# Fitting a minibinder to the copper-sensing repressor CsoR

The binder covers a mostly helical surface near the C-terminus of CsoR, a copper-sensing transcriptional repressor, where aliphatic side chains lie among polar and charged ones. All structures here are modelled, so every effect on binding is a prediction rather than a measurement.

Target: MQMNNRSDNRGTSPHPDHDHAQHAYVHSQAEKKAVINRLSKAVGHIEAIKRMVENDADCSQILIQLAAVKAAINNTGNLVLKNHISHCIVQAAKEGDEKAISDLNTAIDRFIK

Starting binder: GKSFTERLIDGYQARIAELDRQIPLLDDGDADDRTFRRNAEAKKVIYRWIISLLRGVLAEQRQ

Structure prediction before any mutation:
Amino acid sequence: MQMNNRSDNRGTSPHPDHDHAQHAYVHSQAEKKAVINRLSKAVGHIEAIKRMVENDADCSQILIQLAAVKAAINNTGNLVLKNHISHCIVQAAKEGDEKAISDLNTAIDRFIK
Amino acid sequence: GKSFTERLIDGYQARIAELDRQIPLLDDGDADDRTFRRNAEAKKVIYRWIISLLRGVLAEQRQ
Repeated sequence: MQMNNRSDNRGTSPHPDHDHAQHAYVHSQAEKKAVINRLSKAVGHIEAIKRMVENDADCSQILIQLAAVKAAINNTGNLVLKNHISHCIVQAAKEGDEKAISDLNTAIDRFIK
Repeated sequence: GKSFTERLIDGYQARIAELDRQIPLLDDGDADDRTFRRNAEAKKVIYRWIISLLRGVLAEQRQ
């Protein structure tokens, strides 16, 4: 059986799911792992903050840590959005899907509001 | 004639050009205009990135 290496995994093989899933974002394994890793770190950080509160840590130190988690969550959201935009635009262009383009442009306008 | 991908690229270039036309007209003393400028600059970054992706698609289509 040939094919065990149609390409270097980069091209198309880490094939997300199927394009016909209504442009539902089909994450590569690497993209999914990056988002999950960032979320896992944020969960651990939040657990540490909970312990600081339980142990009566200084208020300003708790606030510093909360601000760090907030920034980390925001950065994770930007990553999810970037992945979504790149997948949607490439798929819509290949399929000639004008509605998907219009929907993406609307989403960009709402995100940047 | 132009392909769909080429028309998309033209469209995003036109969006950037329109923002570039609007930005010099903004009054930095006006809070709403400052917000518009910030949002316009962020949109231009996104549109340029989309154009780079579409150029990759176009190159693939032309092989």

The binder has 63 residues, and every higher residue number below belongs to the target. Its first helix lays F4 and L8 against A93 and I101, while its second runs from I112 past I85 and I89 to K94. Each candidate modifies the baseline, the best design so far.

## 1. F4V, Y12H, N39R, L53F

These changes are expected to reduce affinity. Valine at 4 keeps E98 but loses the ring's contacts with the target's A93, G96 and I101. F53 shifts from I89 toward K82 and I85. H12 preserves the hydrogen bond to N105 and R39 adds one to the D109 backbone, so lost hydrophobic packing is the likelier cost.

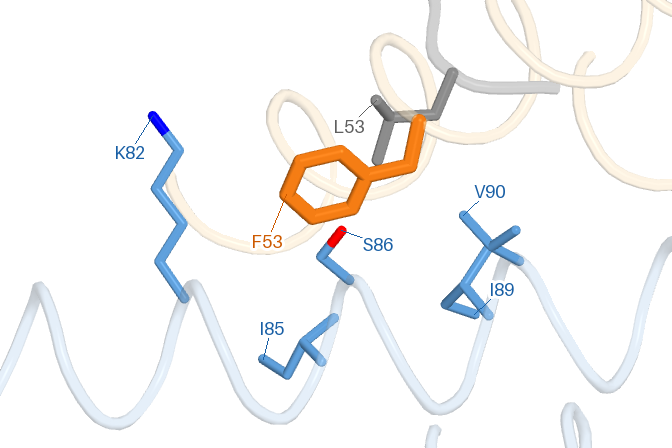
L53F near target K82, I85, S86 and I89, with the old side chain gray, the new one orange and target residues blue. The close-ups each come from a single predicted structure, whose polar contacts are dashed; the text counts only contacts that most of the models share.

## 2. L25A, D30S, A42Q

By the model, this candidate is about as likely to bind as the baseline, and it is not adopted. Positions 25 and 30 lie off the interface. Q42 rests against the target's I112 as alanine did, with no hydrogen bond for its amide.

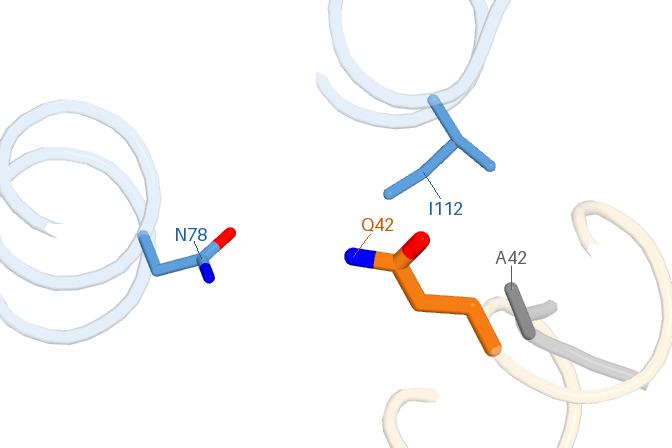
A42Q beside target N78 and I112.

## 3. N39F, L53K, E60L

The model makes this candidate less likely to bind. F39 cannot reproduce asparagine's hydrogen bond to the I112 backbone, and L60 loses the salt bridge to K94. K53 keeps S86 but leaves I89, plausibly because a charged side chain suits that nonpolar surface poorly.

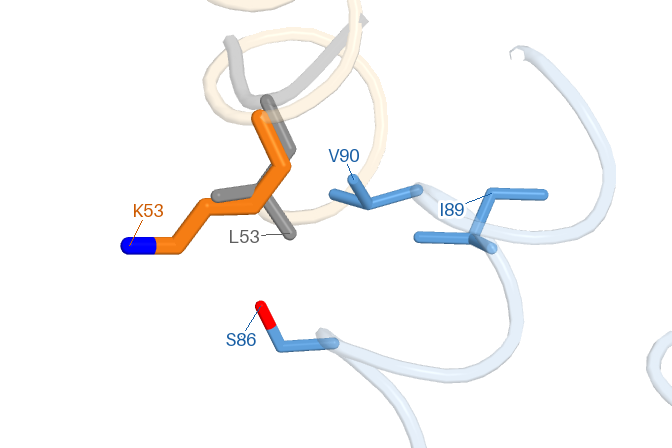
L53K with target S86, I89 and V90.

## 4. F4Y, A42Q, W49L

Expected affinity is essentially unchanged, and the baseline stays. Tyrosine keeps phenylalanine's contacts except I101, Q42 still meets I112, and L49 holds K82 while releasing I85 and S86. The bulk of tryptophan appears dispensable.

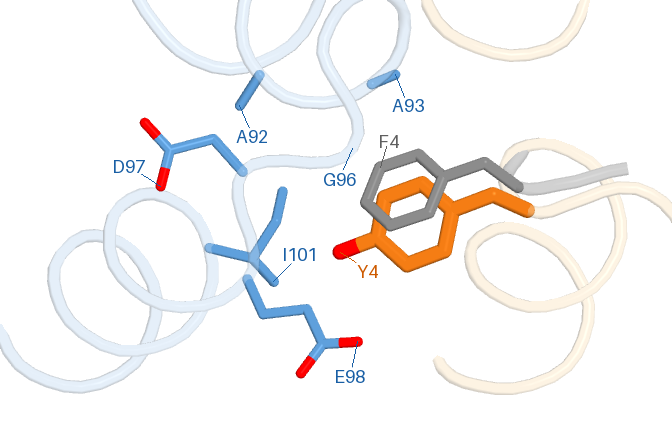
F4Y among target A93, G96, E98 and I101.

## 5. F4T, R7N, W49V, I50W

This set is far less likely to bind, by the model. No reliable bound arrangement emerges, so the new contacts cannot be read. Shrinking F4 and W49 may strip away packing, and tryptophan may crowd the spot where I50 met the target's I85 and I89. R7 only grazed E98.

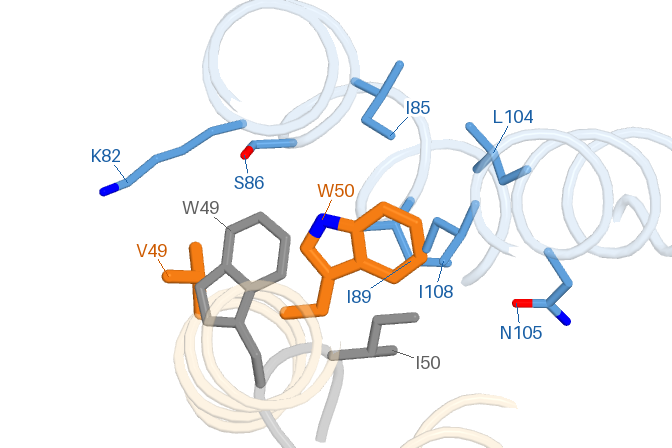
I50W and W49V near target K82, I85, S86 and I89.

## 6. A42Q, V45P, I46L, W49L

Together these are expected to enhance affinity, and all are carried into the baseline. Where I46 touched I108 and I112, leucine, branching farther from the backbone, reaches L81, K82, I85 and I108. Q42 now hydrogen-bonds to N78, L49 covers K82 and I85, and P45 makes no lasting contact. A42Q and W49L brought no gain alongside F4Y, which makes I46L an attractive explanation, though it is not isolated.

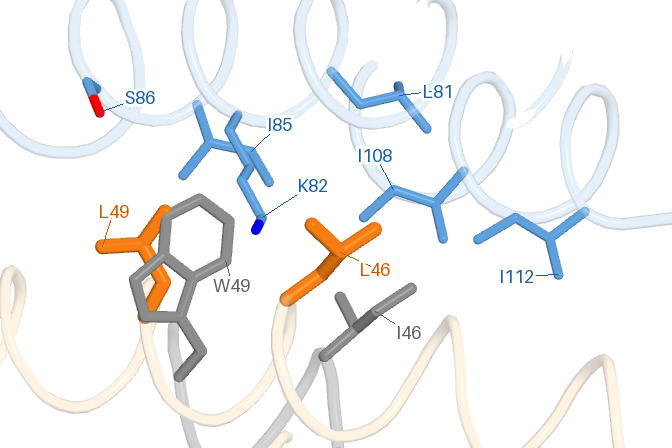
I46L and W49L facing target L81, K82, I85 and I108.

## 7. F4R, L8A, E60H

A large reduction in affinity is expected. R4 gains a salt bridge to E98 and a hydrogen bond to the G96 backbone but leaves A93. A8 also loses A93 and hardly reaches I101, while H60 drops the K94 salt bridge. The new polar bonds apparently cannot make up for the losses.

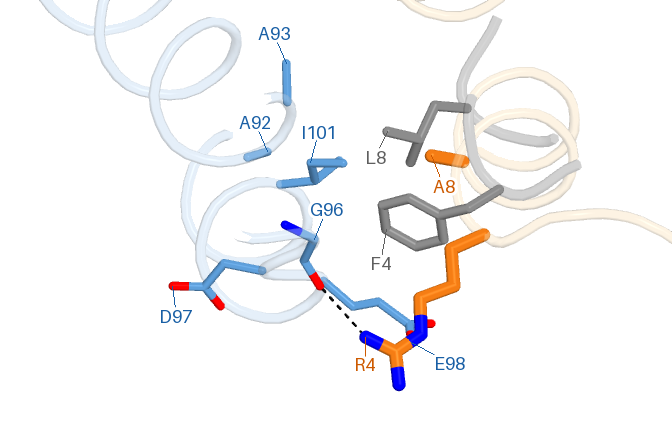
F4R and L8A with target A93, G96, E98 and I101.

## 8. F4Y, N39A, L53V

Binding becomes less likely, by the model. Y4 keeps the same partners as phenylalanine, and V53 still touches I89. A39 retains K113 but loses I112. That loss and valine's smaller surface may contribute, but the contacts explain little.

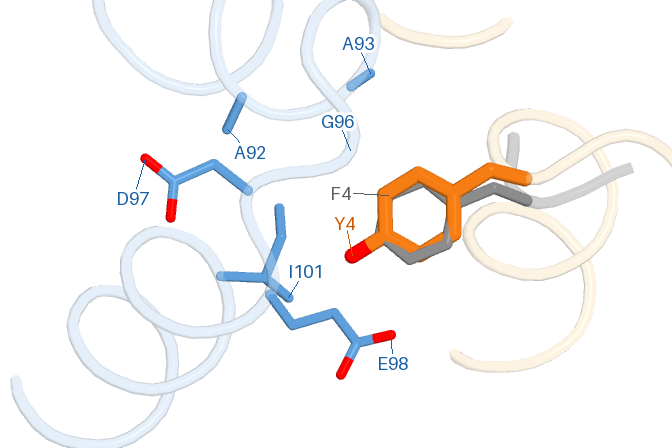
F4Y beside target A93, G96 and E98.

## 9. Q42H, L49K, I50V, E60V

Affinity is expected to fall. H42 loses the hydrogen bond to N78, and V60 the salt bridge to K94. K49 abandons K82 and I85, perhaps repelled by the target's lysine. V50 keeps I85 and I89, though with less side chain to bury.

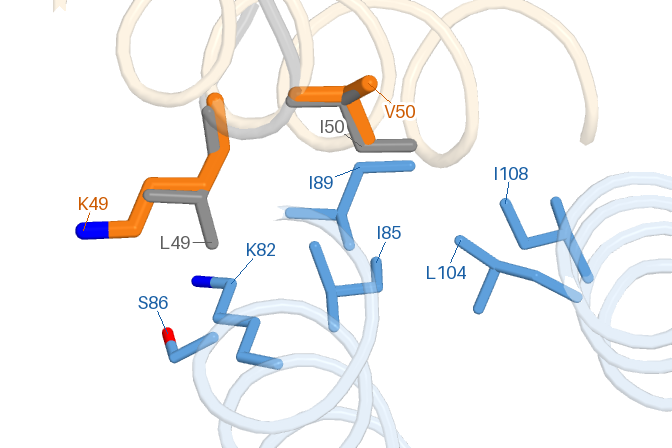
I50V and L49K near target K82, I85 and I89.

## 10. L8I, L46R, V57S, E60Q

This candidate is less likely to bind, by the model. R46 hydrogen-bonds to N78 but gives up K82 and I108, bringing charge to a largely nonpolar patch. I8 loses A93, and both S57 and Q60 let go of K94.

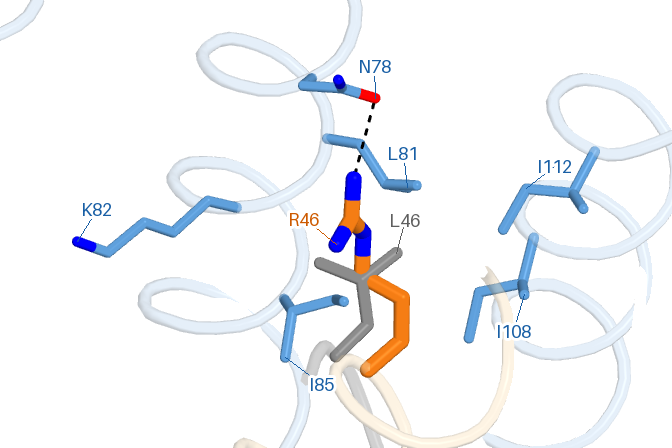
L46R among target N78, L81, K82, I85 and I108.

## 11. Q13E, P24A, D28P, D30S

The combination is expected to enhance affinity and becomes the baseline. None of these positions holds a contact with the target, although Q42 now also lies against N78. Removing a helical proline and placing one in the loop could steady the fold, but the contacts do not establish a cause.

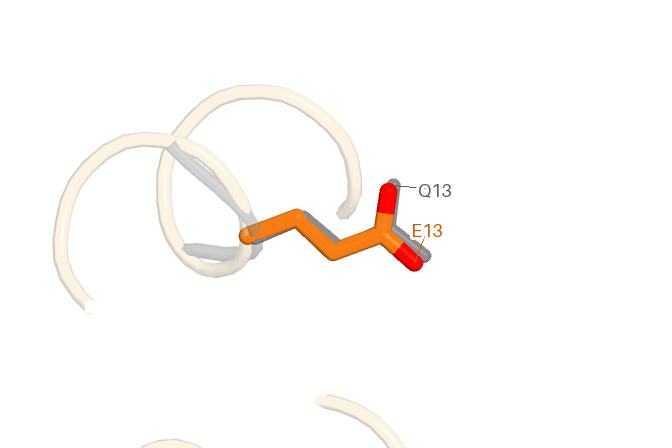
Q13E, with no target residue close enough to be drawn.

## 12. F4K, N39V, I50M, L53V

By the model, binding is far less likely. K4 trades the ring's packing for a salt bridge to E98. M50 moves from I89 toward L104 and I108, V53 exchanges I85 for V90, and V39 keeps its neighbours. The unchanged Q42 loses its hydrogen bonds to N74 and N78, suggesting that the second helix sits differently.

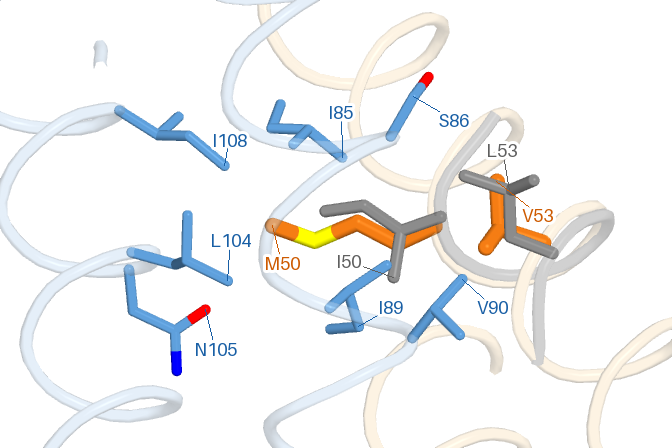
I50M and L53V with target I85, I89, V90, L104 and I108.

## 13. R15M, L49Q, L53I

These are expected to reduce affinity. Polar Q49 keeps I85 but loses K82, whose aliphatic stem probably suits leucine better. I53 retains I85 and I89, and M15 gives up only a marginal contact with N105.

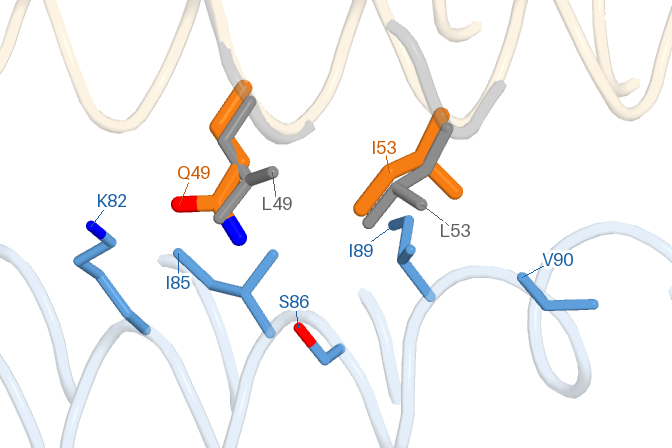
L53I and L49Q near target K82, I85 and I89.

## 14. F4M, Y12T, Q42N, L46M

Expected affinity drops sharply. M4 loses A93, and T12 keeps the hydrogen bond to N105 without the ring's packing. N42, a methylene shorter than glutamine, no longer bonds to N74 or N78. M46 spreads to N78 and I112 but leaves L81, so broader contact does not rescue this set.

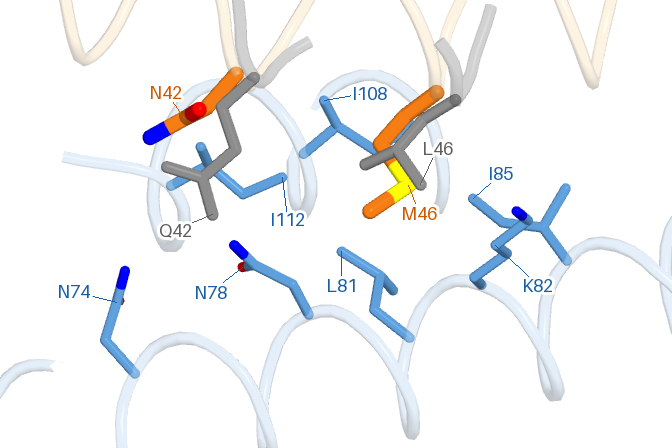
L46M and Q42N with target N74, N78, L81 and I112.

## 15. E18T, L25A, G56P

The model finds this candidate more likely to bind, and it becomes the baseline. All these positions are off the interface, so any effect is presumably indirect. F4 regains I101 and L46 regains I108. The salt bridge from E60 to K94 disappears, suggesting it is not essential.

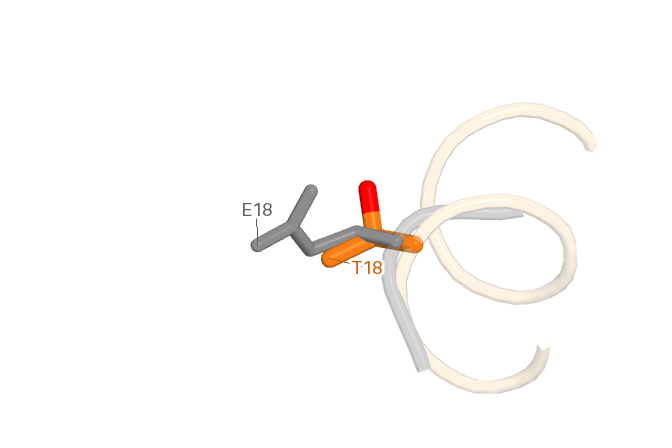
E18T, which has no target residue near enough to show.

## 16. Q42R, K43Y, L46I, L49F

Reduced affinity is expected, and the baseline stands. R42 bonds to N74 and the I112 backbone but loses N78. Y43 replaces the salt bridge to D109 with a hydrogen bond, while F49 keeps leucine's partners. I46 retreats from K82 and I85 toward I112, consistent with leucine fitting better here.

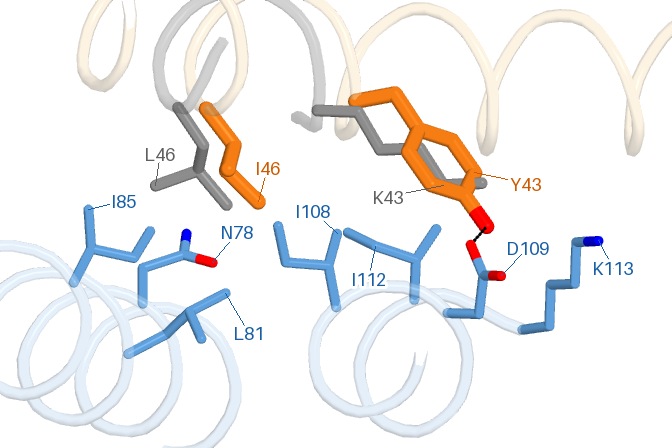
L46I and K43Y near target L81, I85, I108, D109 and I112.

## What CsoR asks of a binder

The best design is candidate 15, which combines the changes from candidates 6, 11 and 15. By the model, it is far more likely to bind than the start, and its interface is predicted with confidence.

Final binder: GKSFTERLIDGYEARIATLDRQIAALDPGSADDRTFRRNAEQKKPLYRLIISLLRPVLAEQRQ

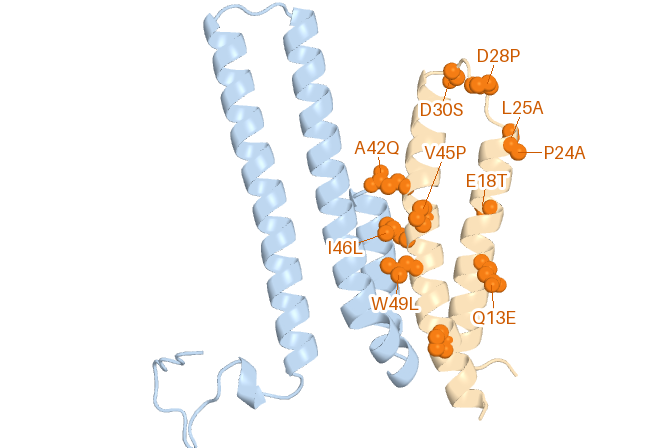
The final complex, with the target pale blue, the binder pale orange and side chains that differ from the start as orange spheres.

Because changes came in groups, preferences at single positions are inferences. On the binder's first helix, the predictions favor an aromatic ring at 4 and leucine at 8 over the target's A93 and I101, with Y12 against N105. On the second, they favor aliphatic side chains: L46 against L81, I85 and I108, L49 against K82 and I85, I50, L53 and L54 around I89, and V57 against V90.

At the polar edge, they favor glutamine at 42, long enough to reach the target's N74 and N78, with K43 pairing with D109 and N39 bonding to the C-terminal backbone. Positions away from the interface are also worth varying.

The predictions argue against shrinking the side chains at 4 and 8, putting charge at 4, 46, 49 or 53, and adding bulk at 50. Candidates that gain a polar bond while giving up hydrophobic packing are repeatedly modelled as less likely to bind.